# Nanobody variants against a Bacteroidota Fic family protein

The target was a Fic family protein from Bacteroidota: MITLIQAEKIHNILIDSFGGTKGIRDQGGLMSALSRPFQTFEGSDLYITVIEKAAALIESLINKHPFIDGNKRTGYVLMRLLLLDNGRALFQVSNQPL

The starting nanobody, numbered sequentially along its chain, was: DVQLVESGGGVVQPGGSLRLSCVASGYTIGIILMGWYRQAPGKEREKVAHILTSGDTYYADSAKGRFTISRDESKNTVYLQMNSLRPEDTAAYYCRANDLLRLEEYWGQGTLVTVSS

The predicted pose of the binder on its target:
């Protein structure tokens, strides 16, 4: 799962490169979007394939609009990272809420 | 573990054109953002152009309408086509690549562009 800290760092890099205003408008919405690909229903994953997980991620980011700027560009990058990481463990889960 | 090699610099007359190339090698799987910076003598390094694997581009005001950035994913290569060159475009041009999977940044050693009046 992509962490809030990683998502914010990637957002900042993209704003530095492409312009716009840095910042998270809705942190709860961002956390919800980042966790959605890994949601379960009755003990089973709601989104099974990496492609389904990636689609759930980018749809949620676009709908929730959690950054001040660059939501589409940041969403594309986070989706692509999820797809690239499909052969490895998830990014990081340390410091997640209890 | 990522190397960037720039080429295509040289001396050109005002109004001329040059095409810069940057080849990335090594562990390039997370290299999603690539671009060009430049540094003229006595000045700070400045953005020129950037490109994502999506095809999204950015151009600094000084480059708009004259420079075109493009990327060949199959060769891990980014290009900068520079047209209508001016003496103020004289600088060392540096390739930059970001590994967004590892959050690492890489720079080339630069290629010199001289536009003589």
């Amino acid at each position: 799962m992509i962490t809030l800290i990683q998502a914010e760092k990637i957002h900042n890099i993209l704003i530095d490169s492409f312009g716009g205003t840095k910042g998270i408008r809705d942190q709860g919405g961002l956390m919800s979007a980042l966790s959605r690909p890994f949601q379960t229903f009755e003990g089973s994953d709601l989104y099974i394939t990496v492609i389904e997980k990636a689609a759930a991620l980018i749809e949620s980011l676009i709908n929730k609009h959690p950054f001040i700027d660059g939501n589409k560009r940041t969403g594309y990058v986070l989706m692509r990272l999820l797809l690239l990481d499909n052969g490895r463990a998830l990014f990081q889960v340390s410091n997640q809420p209890l | 573990d990522v190397q960037l090699v720039e080429s295509g610099g040289g001396v050109v007359q005002p109004g001329g054109s040059l095409r810069l190339s940057c080849v990335a090698s090594g562990y390039t799987i997370g290299i999603i953002l690539m671009g060009w910076y430049r540094q003229a003598p006595g000045k700070e390094r400045e953005k020129v152009a950037h490109i994502l694997t999506s095809g999204d581009t950015y151009y600094a005001d000084s480059a708009k309408g004259r420079f075109t950035i493009s990327r060949d994913e199959s060769k891990n290569t980014v290009y900068l086509q520079m047209n209508s060159l001016r003496p103020e475009d004289t600088a060392a041009y540096y390739c930059r690549a970001n590994d967004l999977l590892r959050l690492e940044e890489y720079w080339g050693q630069g290629t010199l562009v001289t536009v003589s009046s």

Nothing here was measured: every structure and every effect on binding is a prediction.

## 1. I29F and L33M

This pair of CDR1 swaps made a poorer predicted binder than the starting design, which remained the baseline. F29 rested against target L84, which isoleucine had only grazed, and M33 added target S17 to leucine's contact with F18. The extra contacts did not explain the decline.

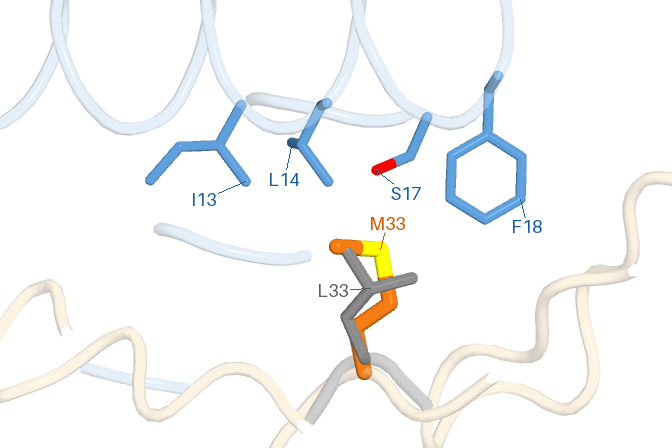
L33M near target I13, L14, S17 and F18, with the old side chain gray, the new one orange and target residues blue. Dashes in these pictures mark polar contacts in a single prediction; some don't hold up in repeat predictions, and the text doesn't count them.

## 2. Y58D

Y58D in CDR2 was predicted to diminish binding. Tyrosine had lain against target F18, whereas the aspartate sat near target D85 in a different pose. Losing an aromatic contact and bringing like charges together may both have hurt.

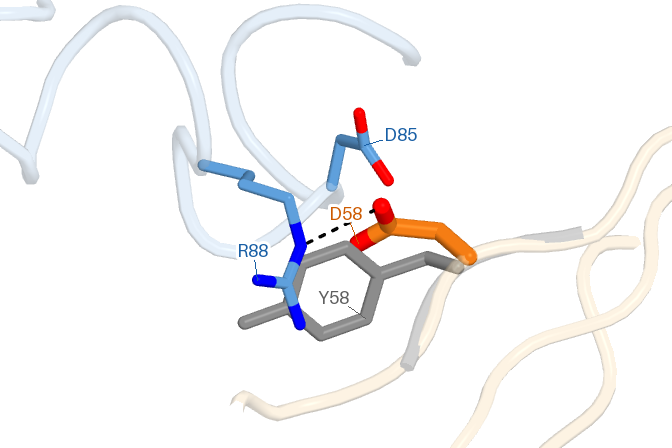
Y58D with target D85 and R88, the old binder laid onto the new pose.

## 3. I32L and N98T

Together, I32L in CDR1 and N98T in CDR3 gave a better predicted binder, which became the baseline. L32 kept isoleucine's contacts with target R80 and L81 but left L84, while T98, like the asparagine, only brushed target I13. These contacts offered no clear reason for the gain, and neither swap could be credited alone.

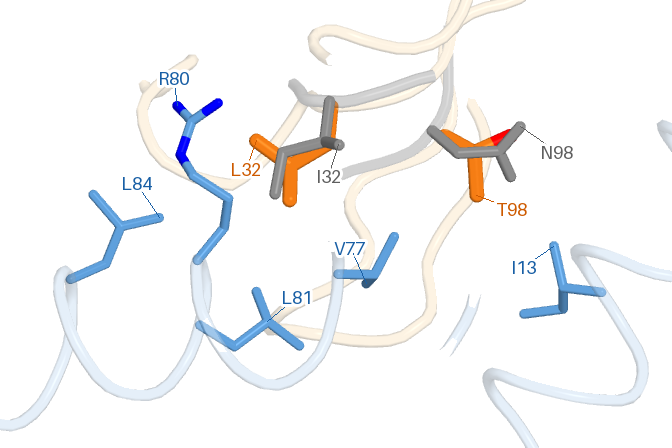
I32L and N98T with target I13, V77, R80, L81 and L84.

## 4. T53Y and L101F

This candidate was a much poorer predicted binder. In CDR2, T53 had hydrogen-bonded to target Y76 and R80; tyrosine instead bonded to Y76's backbone and leaned on R80. In CDR3, F101 reached beyond target L81 to L84 and L90. Meanwhile, binder L52 and S54 lost interactions with Y76, and binder L100 left L81, suggesting that the added bulk disturbed well-placed neighbours.

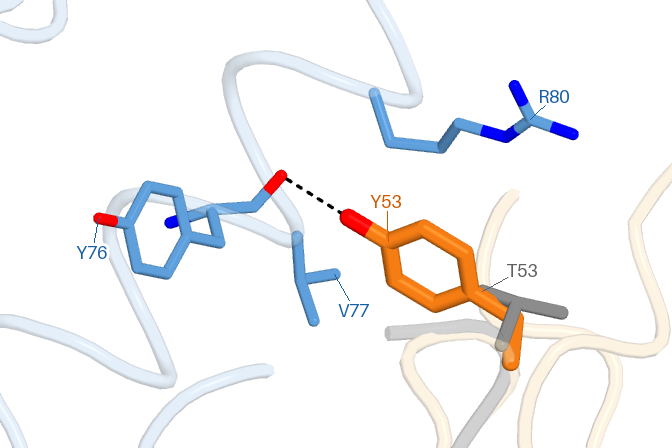
T53Y with target Y76, V77 and R80.

## 5. L32S and S54L

Combining L32S with S54L in CDR2 was predicted to diminish binding greatly. The small, polar S32 held no lasting contact where leucine had met target R80 and L81. L54 touched target Y76 and R80, but the backbone hydrogen bonds from binder positions 53 and 54 to Y76 disappeared. Either change could have been costly.

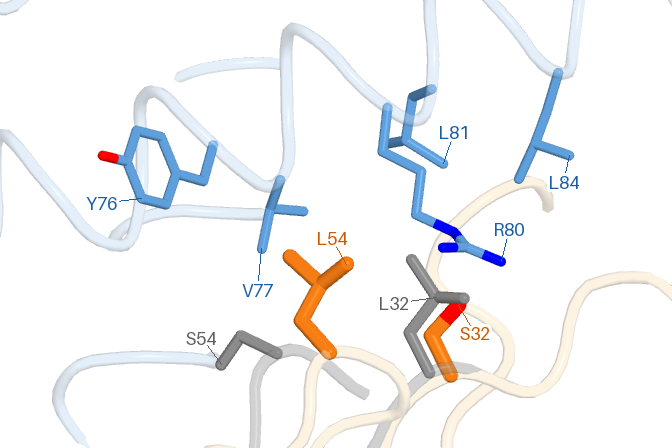
S54L and L32S with target Y76, V77, R80, L81 and L84.

## 6. S54Y

S54Y left predicted binding about the same, and the baseline stayed. Tyrosine lay against target R80, giving up serine's packing and backbone hydrogen bond with target Y76. Binder L52 and T53 also lost interactions with Y76, and binder L32 left R80. The ring's new contact, along with one between binder L103 and target I10, may have compensated.

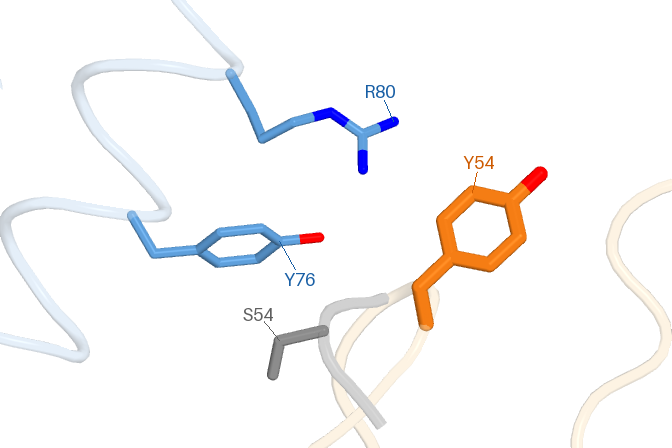
S54Y with target Y76 and R80.

## 7. L33Y and S54T

These swaps produced a far poorer predicted binder. The nanobody adopted another pose, with position 33 moving from target F18 to L84 and position 54 from target Y76 to K9 and I10. Perhaps the larger tyrosine fitted badly beside F18, though its effect was not isolated.

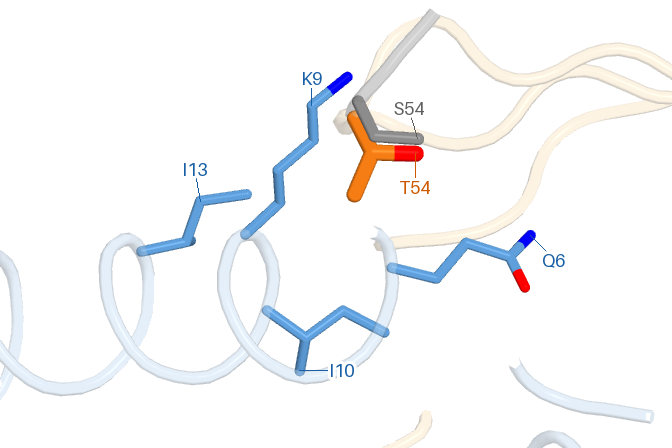
S54T with target Q6, K9, I10 and I13, the old binder laid onto the new pose.

## 8. L52F and L103N

L52F in CDR2 with L103N in CDR3 was predicted to diminish binding sharply. L52 had nestled among target F18, R73, Y76 and V77, and L103 had lain against target K9. The candidate could not be placed reliably on the target. A rigid ring may have crowded the first site, or the polar asparagine may have suited lysine's hydrocarbon stem poorly.

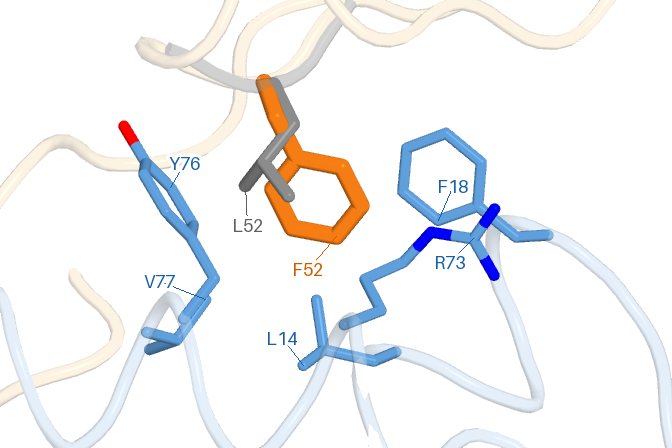
L52F among target L14, F18, R73, Y76 and V77, the variant laid onto the earlier pose.

## 9. L32Q

With L32Q alone, the nanobody was a poorer predicted binder. Glutamine kept contact with target R80, touched V77 and hydrogen-bonded to its backbone, but lost leucine's contact with target L81. A polar amide was apparently a poor exchange for a hydrophobic side chain here, even with a new hydrogen bond.

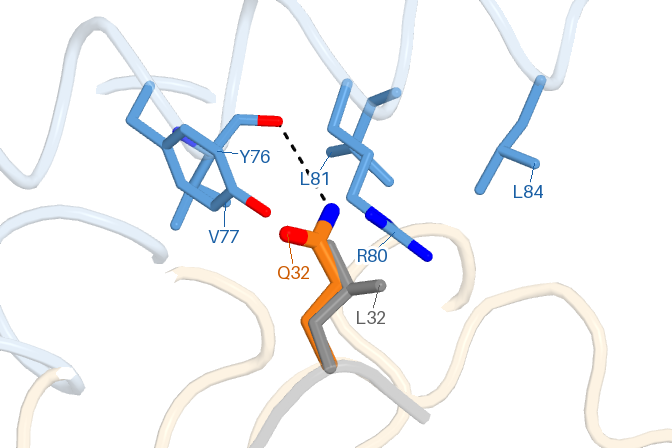
L32Q with target Y76, V77, R80, L81 and L84.

## 10. S54T

On its own, S54T was predicted to diminish binding. Threonine still touched target Y76, but the backbone hydrogen bond went, as did binder T53's bonds to Y76 and binder L52's contact with it. Branching next to the backbone may have unsettled the loop without supplying the R80 contact that tyrosine had made.

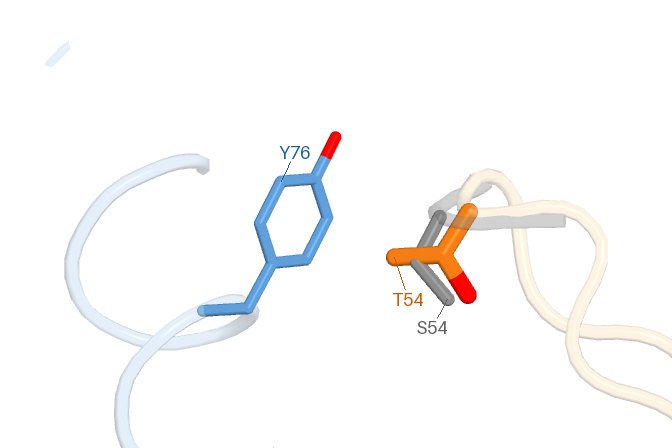
S54T beside target Y76.

## 11. S54W and T98M

A much poorer predicted binder resulted from this pair. W54 spread over target Y76, V77 and R80, and M98 settled against target I13, which threonine had only skimmed. However, positions 53 and 54 lost their backbone bonds to Y76, and binder L32 left R80. Tyrosine at 54 had been tolerated despite similar losses, so these alone did not explain the drop.

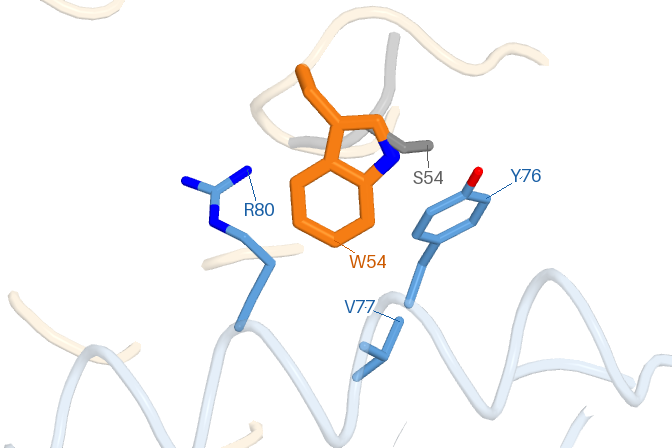
S54W with target Y76, V77 and R80.

## 12. L33V and L100E

L33V with L100E in CDR3 was predicted to diminish binding severely. L33 had touched target F18, and L100 had covered target I13, V77 and L81; after the swaps, no dependable pose emerged. Burying a charge against that hydrophobic patch would be costly, although the shorter valine may also have contributed.

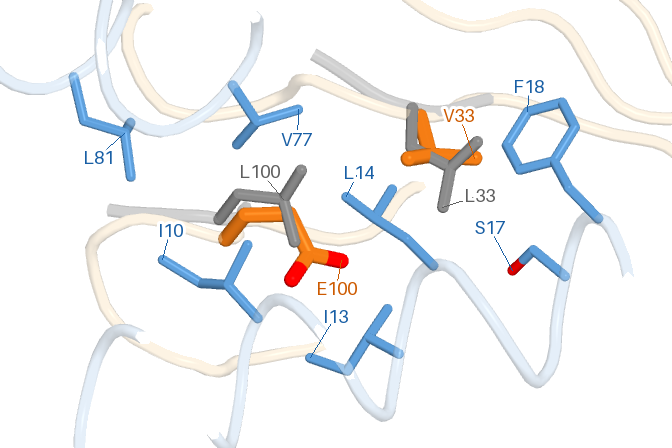
L100E and L33V with target I13, F18, V77 and L81, the variant laid onto the earlier pose.

## 13. I29G and T57D

This combination was a far poorer predicted binder. Glycine removed the side chain that rested on target L84 in the baseline, while CDR2 position 57 only grazed target F18 before and after. The pose shifted, with binder L32 leaving target R80 and L81 for V77. Losing a hydrophobic support and loosening CDR1 was a plausible cause, but the added charge could not be excluded.

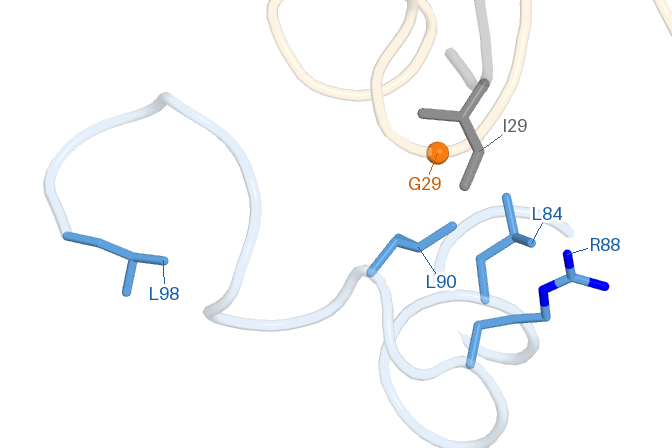
I29G with target L84, R88, L90 and L98.

## 14. L52A and L100R

Together these swaps were predicted to diminish binding greatly, and the candidate had no trustworthy pose. Alanine removed most of the side chain that had sat among target F18, R73, Y76 and V77. Arginine put a charge where leucine had met target I13, V77 and L81. Either could have undermined the hydrophobic centre of the interface.

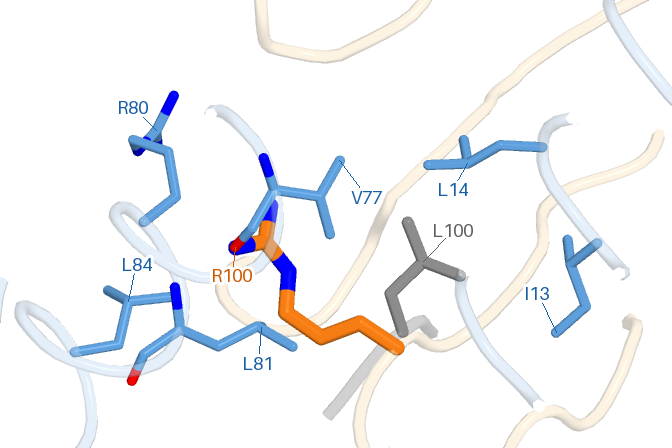
L100R with target I13, V77, R80 and L81, the variant laid onto the earlier pose.

## 15. S54A and D56G

These CDR2 swaps made a much poorer predicted binder. Glycine abolished D56's salt bridge with target R73, and A54 touched target Y76 without serine's backbone hydrogen bond. Binder T53 also lost hydrogen bonds to Y76 and R80. The loop's polar network probably mattered, though the salt bridge's own share remained unknown.

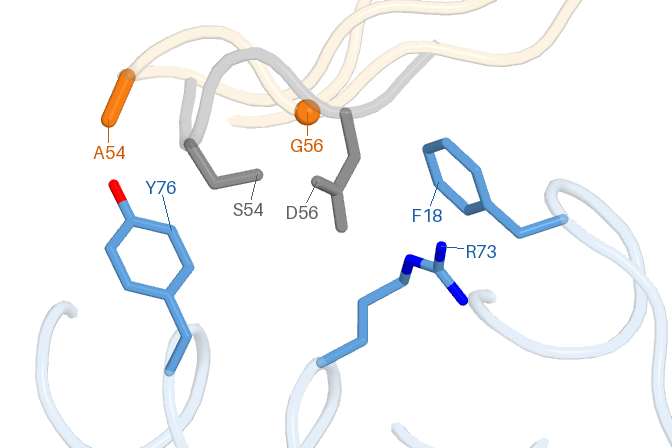
S54A and D56G with target F18, R73 and Y76.

## 16. L100P

L100P by itself was predicted to diminish binding drastically. Leucine's seat on target I13, V77 and L81 gave way to an unresolved pose. Proline has a shorter reach and constrains the backbone, so it may have both uncovered the patch and distorted CDR3.

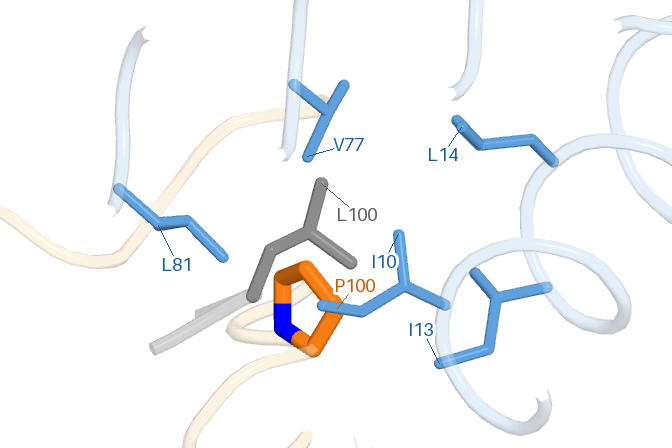
L100P with target I10, I13, L14, V77 and L81, the variant laid onto the earlier pose.

## 17. S54N

S54N was predicted to boost binding and was carried into the baseline. Like serine, and unlike the other replacements, asparagine kept both the packing and the backbone hydrogen bond with target Y76, so it may have suited the loop's shape. Binder T53 lost its own backbone bond to Y76, and binder L103 gained target I10. That gain had also appeared in poorer candidates, so the contacts only partly explained the improvement.

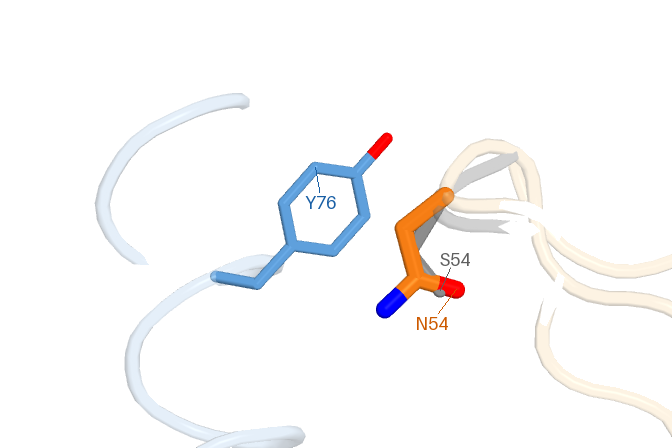
S54N beside target Y76.

## 18. Y58D

On the updated baseline, Y58D made little difference to predicted binding and was not kept. This time aspartate stayed against target F18, as tyrosine had. Binder H50 gained a hydrogen bond to the backbone of target S17, while framework K47 lost one to the backbone of target D16. The contrast with candidate 2 suggested that this swap's cost depended on the rest of the binder.

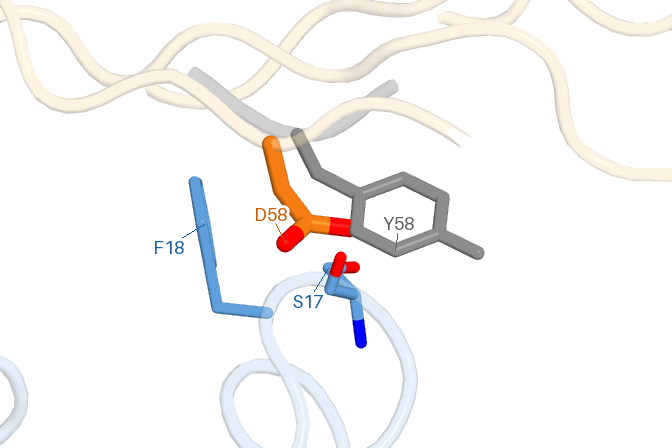
Y58D with target S17 and F18.

## What the target wants from a binder

The best design was candidate 17, carrying I32L, N98T and S54N, and it was a far better predicted binder than the start, with a confidently modelled interface: DVQLVESGGGVVQPGGSLRLSCVASGYTIGILLMGWYRQAPGKEREKVAHILTNGDTYYADSAKGRFTISRDESKNTVYLQMNSLRPEDTAAYYCRATDLLRLEEYWGQGTLVTVSS

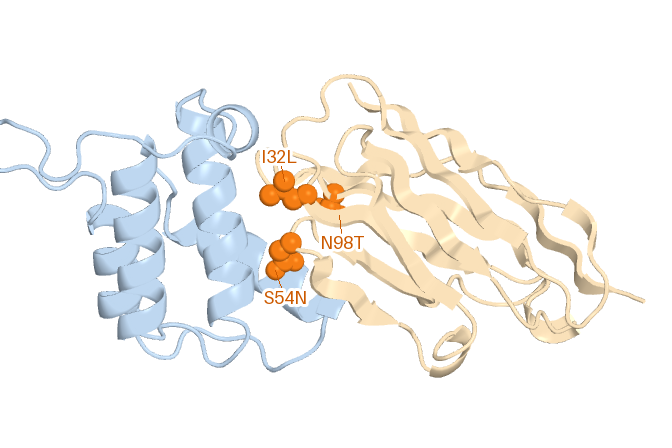
The whole final complex, with the target pale blue, the binder pale orange and side chains that differ from the start as orange spheres.

The predictions favored medium-sized hydrophobic side chains against the target's helices: binder L100 on target I13, V77 and L81, and binder L52 among target F18, R73, Y76 and V77. Every candidate altering either lost a reliable pose, although only L100P was tested alone. Binder I29, L33, L101 and L103 supplied the surrounding packing. Position 32, beside target R80, did better with leucine than with glutamine.

In CDR2, the predictions favored compact polar residues: T53 bonding to target Y76 and R80, asparagine at 54 with its backbone bonded to Y76, and D56 pairing with target R73. Tyrosine at 54 was tolerated, as was aspartate at 58 on the later baseline.

They argued against proline at 100, threonine at 54 and polar residues at 32, and, less directly, against charge at 100 or resizing 52. Bulkier side chains that added contacts never yielded a better predicted binder.